# Single swaps in a nanobody modelled against an Archaeoglobus SCP2 domain

Target, an SCP2 sterol-binding domain-containing protein from Archaeoglobus: MQVEYSRDELGFATILGKILEEKLRDGKKEEIARRINGSVTVECRDLKMSATITFKGDRVVVENGSGGKYLISADLQTLNGLTFGKIGLLGTVKLVIKGRLKIKGMTFAMKFRKLLG

Starting nanobody: QVQLQESGGGLVQAGGSLRLSCAASGRTSSIFAMGWFRQAPGKEREFVAAILWSSGSTNYADSVKGRFTISRDNAKNTVYLQMNSLKPEDTAVYYCAAVLNTDRPRNSLYWGQGTQVTVSS

Computed backbone of the complex, before any changes:
Amino acid sequence: MQVEYSRDELGFATILGKILEEKLRDGKKEEIARRINGSVTVECRDLKMSATITFKGDRVVVENGSGGKYLISADLQTLNGLTFGKIGLLGTVKLVIKGRLKIKGMTFAMKFRKLLG
Amino acid sequence: QVQLQESGGGLVQAGGSLRLSCAASGRTSSIFAMGWFRQAPGKEREFVAAILWSSGSTNYADSVKGRFTISRDNAKNTVYLQMNSLKPEDTAVYYCAAVLNTDRPRNSLYWGQGTQVTVSS
């Protein structure tokens, strides 16, 4: 699956774009991404950076900045745990209740989690 | 949207017990999980316990494991926190939390107004 992001800049969209490009080499994850609709802003609070991921069906676009329909907002440690760690449903709920993770659009977030993990 | 109403807080001596309740109303069919967090003056919000609504699976903060038990009554849309062997360090305002599973781009976390728990030595 094609992941479109700036490859000439150092920025949050480049980081997320590279992560998604690697994850989407897996055919099961590619199928998940094809069924996701909408856009999500991923906000890293402690780095004060954000990027918006837009799912277009046959491709994914990642751009710096906010404005996505949905929101996942956390510090870097939490985002790394969601991306590379084995955080399950209870772990996600714990982070939300703890205030370490803010989610606007939980159904979308749960689909997105399957893509990353 | 849901509304959450806590009850059962109060003053108790160390070693004592309290049982908190939190009733949910409104769009309760969207409840994915419920739980508790607490906040003492001058401190950050602290996770206490959570329960997944359908499966009943639970998670506890290390500081309360073995002393607190979270449970639910799906028919009454109510979550409970049984607090045993209370310590002065458990003194806080306890907030009920609900995590909703919805397709809409809305906040997933809702909480109540809180109930004070004070544990005296």

The site comprised a helical face of the target, with hydrophobic L89, L90, V93, V96 and I97 among lysines, and a neighbouring stretch from I103 to T107. The binder met the helix with CDR1, CDR2, CDR3 and framework side chains, while CDR3 also hydrogen-bonded along the stretch and reached target K69 and Y70. Residues are numbered sequentially along each chain, without an antibody numbering scheme.

All structures and effects on binding were computed, and none was measured. Each mutant was compared with the reference, the best design up to that point, and its swap was kept only if it came out ahead.

## 1. V to T at position 99

For predicted binding, V to T at position 99 was severely detrimental. In CDR3, the valine had rested against target I97, whereas the mutant could not be placed reliably. Threonine has a similar shape but trades a methyl for a hydroxyl, which probably suited this nonpolar surface poorly.

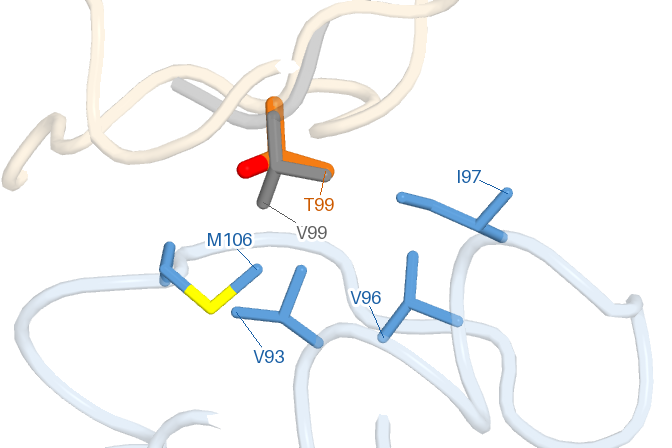
V to T at position 99 (old side chain gray, new orange), with target V93, V96, I97 and M106 in blue. Each close-up shows one of several predicted models, with close polar atoms joined by dashes; the discussion ignores those that don't recur across predictions.

## 2. L to Y at position 109

With L to Y at position 109, the binder was expected to bind far less strongly. The CDR3 leucine had lain against target V96 and I97, and no dependable complex emerged with tyrosine. A rigid ring may have been a poor match for a space that fitted leucine.

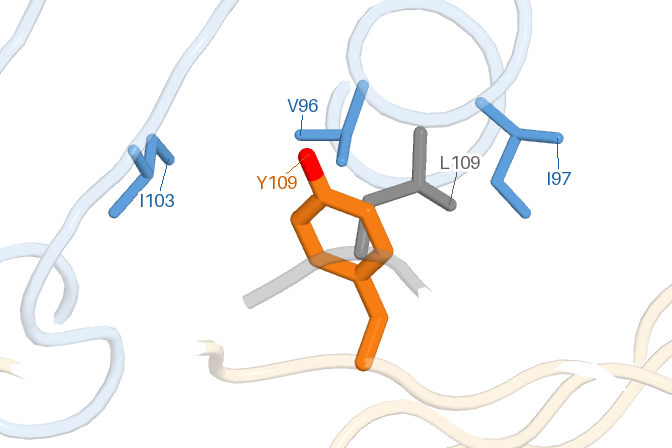
L to Y at position 109, beside target V96, I97 and I103.

## 3. N to L at position 107

The N to L swap at position 107 greatly reduced modelled binding. The binder's asparagine had touched target K104, and the mutant's placement was uncertain. That contact alone hardly explained the loss, although the amide may have helped to shape CDR3.

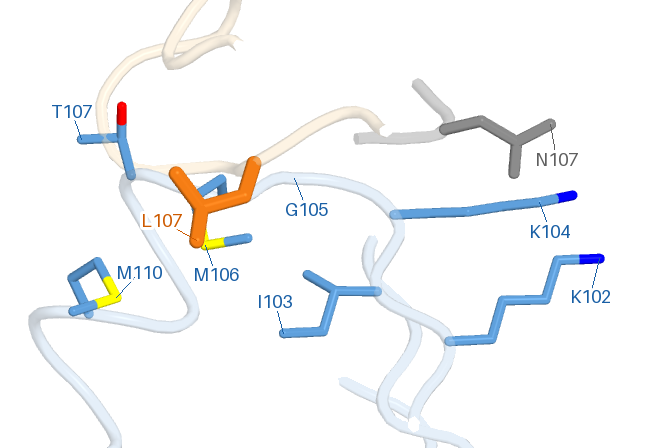
N to L at position 107, laid onto the earlier pose near target I103, K104 and G105.

## 4. A to G at position 33

When A to G at position 33 was tried, predicted binding rose. The CDR1 alanine had pressed against target V93, which glycine only grazed. Elsewhere, binder V99 gained contact with target V96 and binder N101 with target M106, while binder N107 lost target K104. Removing the methyl may have let the helix settle closer to CDR3. This mutant became the reference.

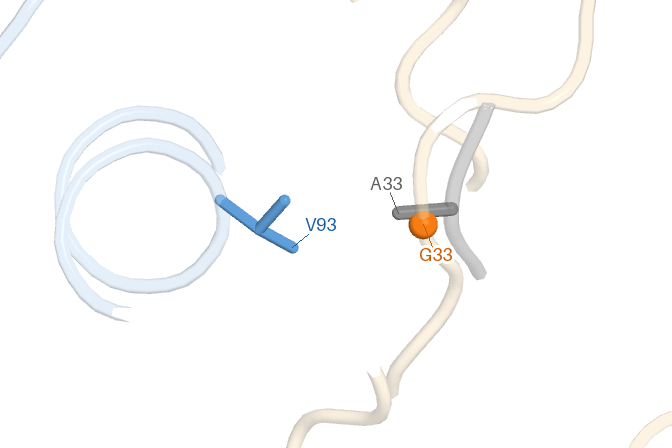
A to G at position 33, beside target V93.

## 5. L to M at position 109

The L to M swap at position 109 badly compromised predicted affinity. Leucine's contacts with target V96 and I97 gave way to an unresolved binding mode. Methionine is also hydrophobic, so leucine's compact, branched shape seemed to matter.

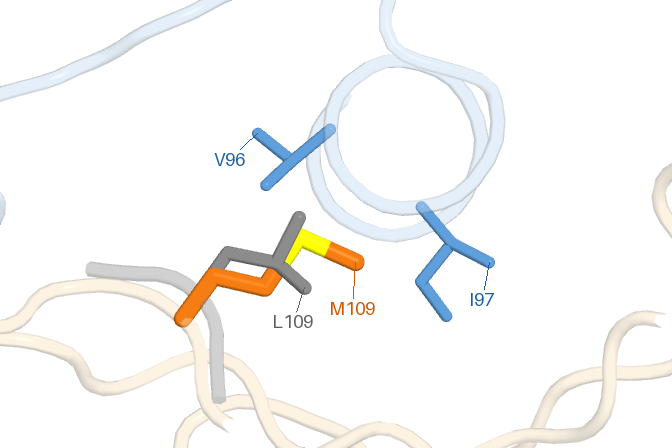
L to M at position 109, laid onto the earlier pose near target V96 and I97.

## 6. L to M at position 52

For L to M at position 52, the computed result was a large loss relative to the reference. This CDR2 leucine had nestled against target L89 and L90, and the mutant found no convincing position. A slimmer, more flexible chain may have filled the space less well.

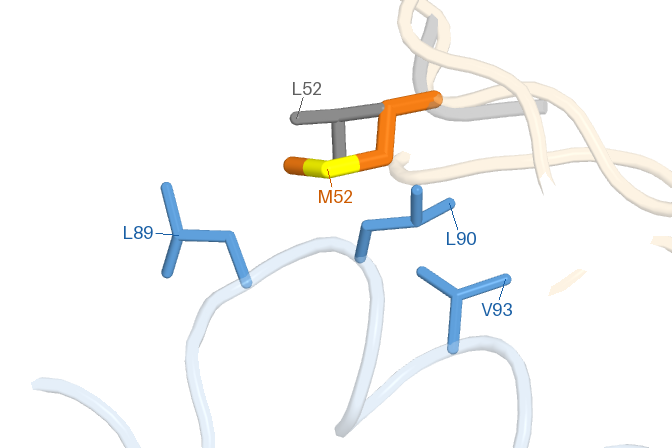
L to M at position 52, laid onto the earlier pose near target L89, L90 and V93.

## 7. R to E at position 106

In the model, R to E at position 106 was very harmful to binding. Binder R106 had formed a backbone-to-backbone hydrogen bond with target G105, and the mutant lacked a trustworthy pose. Glutamate could in principle make the same bond, so the contact did not explain the result. Reversing the charge may have disturbed CDR3.

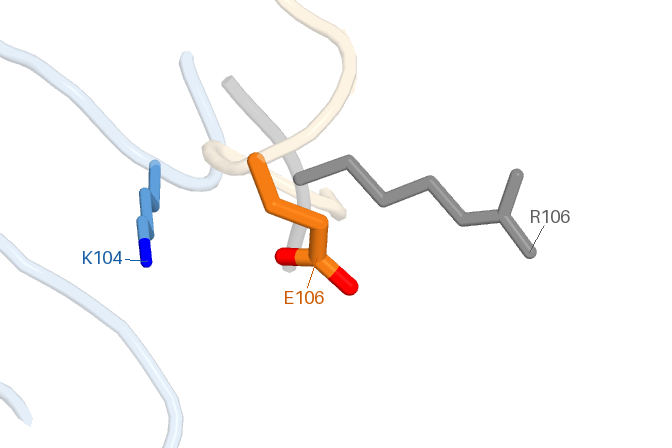
R to E at position 106, laid onto the earlier pose near target K104.

## 8. G to D at position 33

Given G to D at position 33, the nanobody was predicted to bind much more weakly. Glycine had just brushed target V93, and aspartate yielded no reliable complex. Where even alanine was less favorable, a larger, charged group probably crowded the hydrophobic helix.

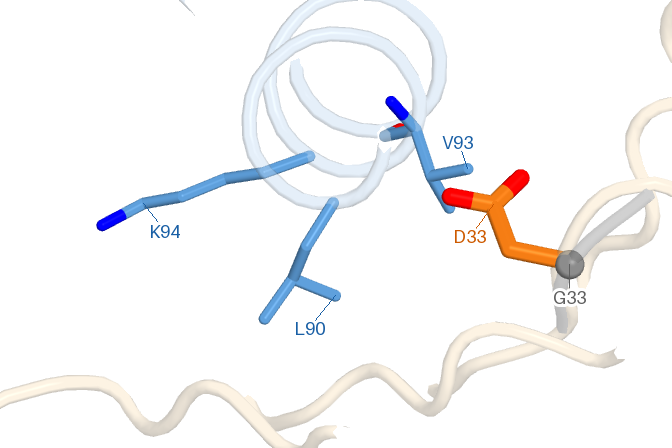
G to D at position 33, laid onto the earlier pose near target L90, V93 and K94.

## 9. R to N at position 104

The R to N swap at position 104 sharply lowered expected binding. The CDR3 arginine had only skimmed target Y70 and G105, yet the mutant could not be positioned with confidence. Such light contacts left the loss unexplained.

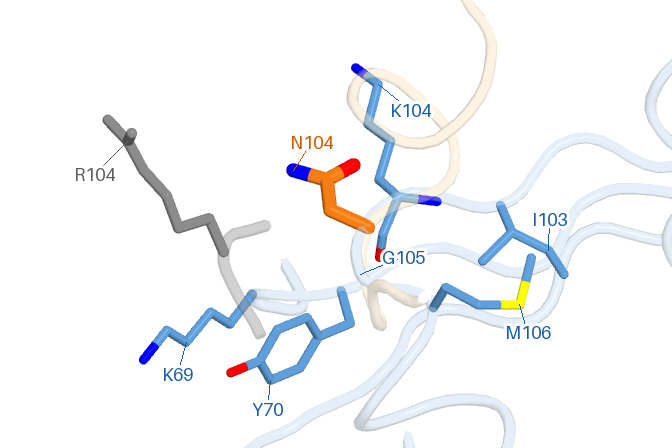
R to N at position 104, laid onto the earlier pose near target K69, Y70 and G105.

## 10. L to F at position 109

With L to F at position 109, modelled binding dropped steeply. No credible arrangement replaced leucine's fit against target V96 and I97. Phenylalanine lacks tyrosine's hydroxyl and also fared badly, again pointing to shape more than polarity.

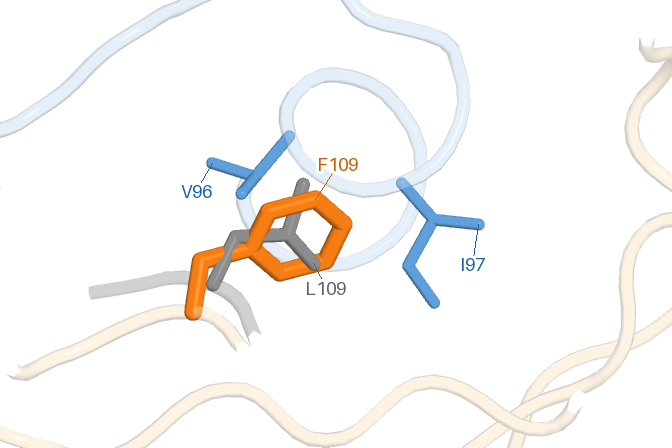
L to F at position 109, laid onto the earlier pose near target V96 and I97.

## 11. A to Y at position 50

The A to Y swap at position 50 cut predicted affinity heavily. The CDR2 alanine had made glancing contact with target L90, V93 and I97, and the mutant's pose was doubtful. The gap beside the helix was probably too shallow for a ring.

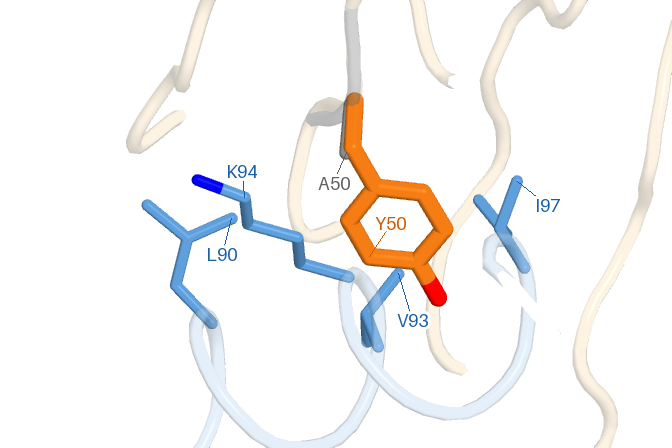
A to Y at position 50, laid onto the earlier pose near target L90, V93, K94 and I97.

## 12. F to L at position 32

For F to L at position 32, the prediction was a gain over the reference. In CDR1, leucine kept phenylalanine's contacts with target L89, V93 and M106. Binder V99 now reached target V93, and binder N107 regained target K104. Binder D103 hydrogen-bonded to target T107 in a new way, no longer through its own backbone. A smaller hydrophobic group may have allowed snugger seating. This mutant, which retained G33, became the reference.

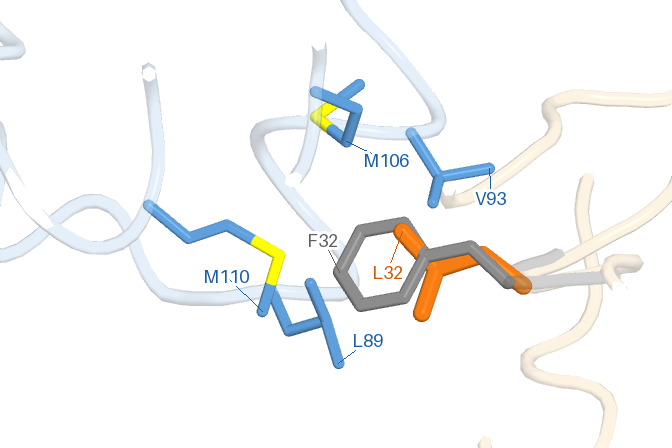
F to L at position 32, beside target L89, V93, M106 and M110.

## 13. T to V at position 58

As far as computed binding went, T to V at position 58 was neutral. Both side chains at this CDR2 position merely grazed target L90, so the hydroxyl apparently mattered little. The reference kept its threonine.

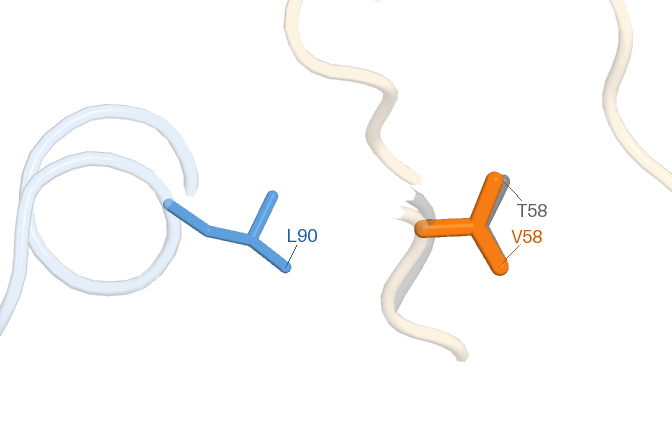
T to V at position 58, beside target L90.

## 14. L to Y at position 52

Carrying L to Y at position 52, the binder was expected to hold the target far less tightly. Leucine had fitted against target L89, L90 and V93, while tyrosine left the complex poorly defined. The bulky ring probably could not reproduce that fit.

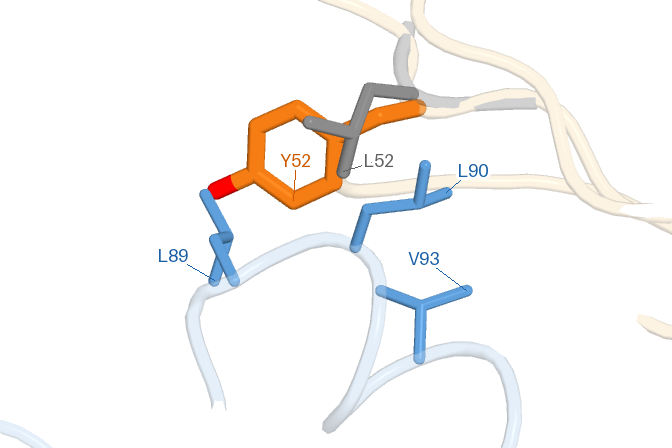
L to Y at position 52, laid onto the earlier pose near target L89, L90 and V93.

## 15. T to D at position 102

The T to D swap at position 102 markedly reduced predicted binding. This CDR3 position kept its backbone hydrogen bonds to target T107 and added one to target M106. However, binder N101 lost contact with target M106, binder D103 its hydrogen bond to target T107, and binder N107 its contact with target K104. Aspartate may have shifted the loop at its neighbours' expense.

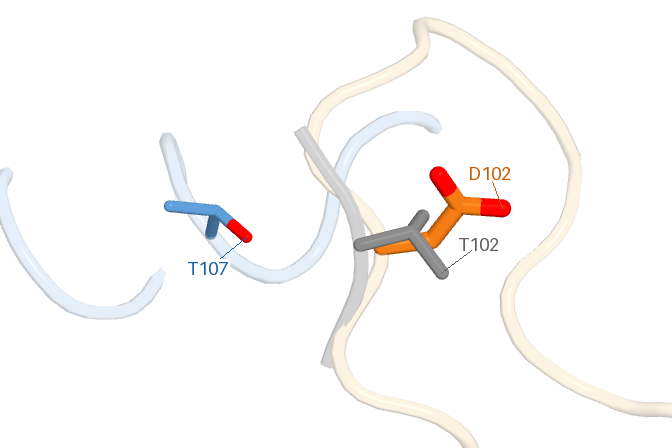
T to D at position 102, beside target T107.

## 16. L to F at position 52

When L to F at position 52 was tried, computed binding fell a long way. Leucine's contacts with target L89, L90 and V93 were replaced by no dependable pose. Together with the tyrosine mutant, this suggested that a ring was unsuitable with or without a hydroxyl.

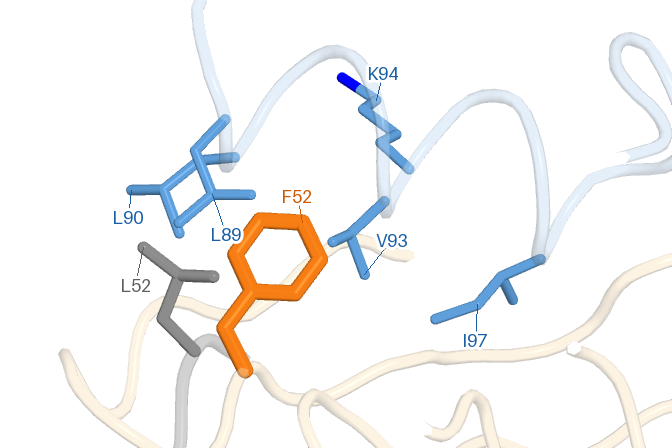
L to F at position 52, beside target L89, L90, V93, K94 and I97.

## 17. V to N at position 99

The V to N swap at position 99 severely weakened modelled affinity. Valine had sat among target V93, V96 and I97, and the asparagine mutant had no well-defined placement. As with threonine, burying a polar group there was probably costly.

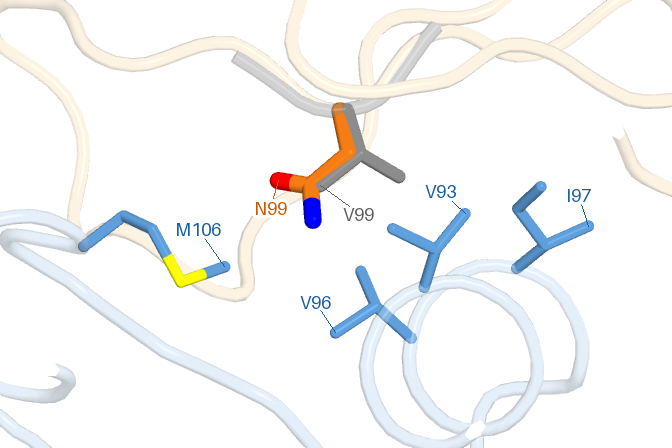
V to N at position 99, laid onto the earlier pose near target V93, V96, I97 and M106.

## 18. L to I at position 52

For L to I at position 52, the predicted outcome was a large loss. Isoleucine kept target L90 and V93 but exchanged L89 for K94. Binder F37 gained target K98, binder A50 gained target I97, and binder S57 hydrogen-bonded to target K94. Meanwhile, binder L32, F47 and N59 lost target L89, K94 and L90, respectively. Branching nearer the backbone apparently shifted the binder along the helix, and the new contacts did not compensate.

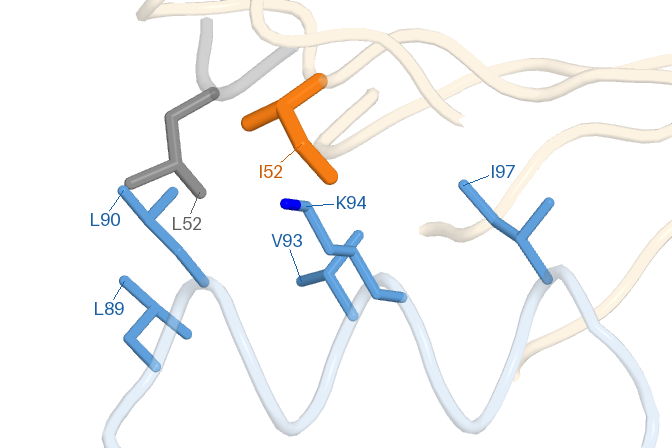
L to I at position 52, beside target L89, L90, V93, K94 and I97.

## 19. P to D at position 105

For predicted binding, P to D at position 105 was detrimental. The CDR3 proline had leaned against target K69 and Y70, whereas aspartate made no lasting contact. Binder L32 and N101 gained target M110, and binder D103 settled against target Y70. However, hydrogen bonds from binder T102 and D103 to target T107 were lost, as was the contact of binder N107 with target K104. Proline's rigidity may have kept the loop aligned.

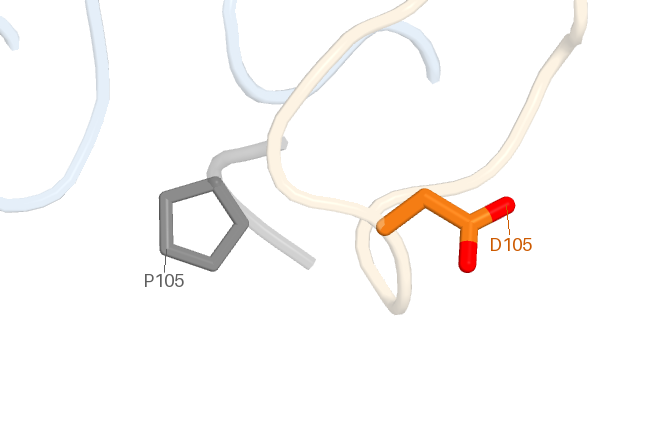
P to D at position 105, with the old binder laid onto the new pose and no target residue close enough to draw.

## The final design and what the target favored

The best design was mutant 12, which combined A to G at position 33 with F to L at position 32. It was predicted to bind far better than the start, with a confidently modelled interface.

Final sequence: QVQLQESGGGLVQAGGSLRLSCAASGRTSSILGMGWFRQAPGKEREFVAAILWSSGSTNYADSVKGRFTISRDNAKNTVYLQMNSLKPEDTAVYYCAAVLNTDRPRNSLYWGQGTQVTVSS

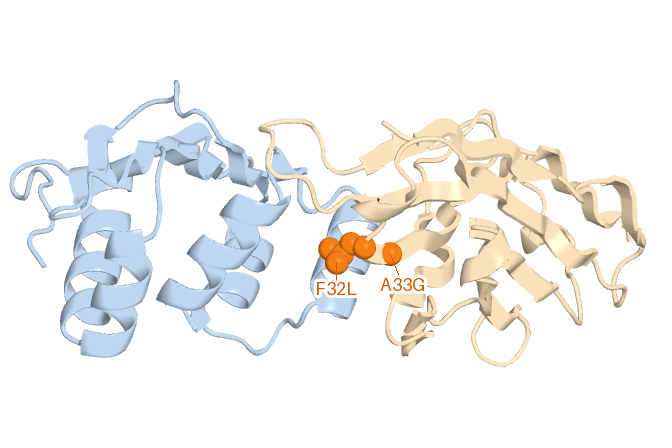
The final complex, with the target pale blue, the binder pale orange and the side chains differing from the start as orange spheres.

The predictions favored closely fitted aliphatic side chains against the target's L89 to I97 helix: leucine at binder positions 32, 52 and 109, and valine at 99. Beside them, small residues were preferred, with glycine at 33 and alanine at 50. Binder F37, F47, N59 and A97 also met this helix but were not varied, and position 58 accepted threonine or valine.

Along target I103 to T107, the predictions favored preserving the hydrogen bonds of binder N101, T102, D103, R106 and S108, many of them made through the backbone, together with R104, P105 and N107. The changes to avoid were polar groups at 99, rings at 50, 52 and 109, acidic residues at 33, 102, 105 and 106, and even conservative replacements of the leucines at 52 and 109.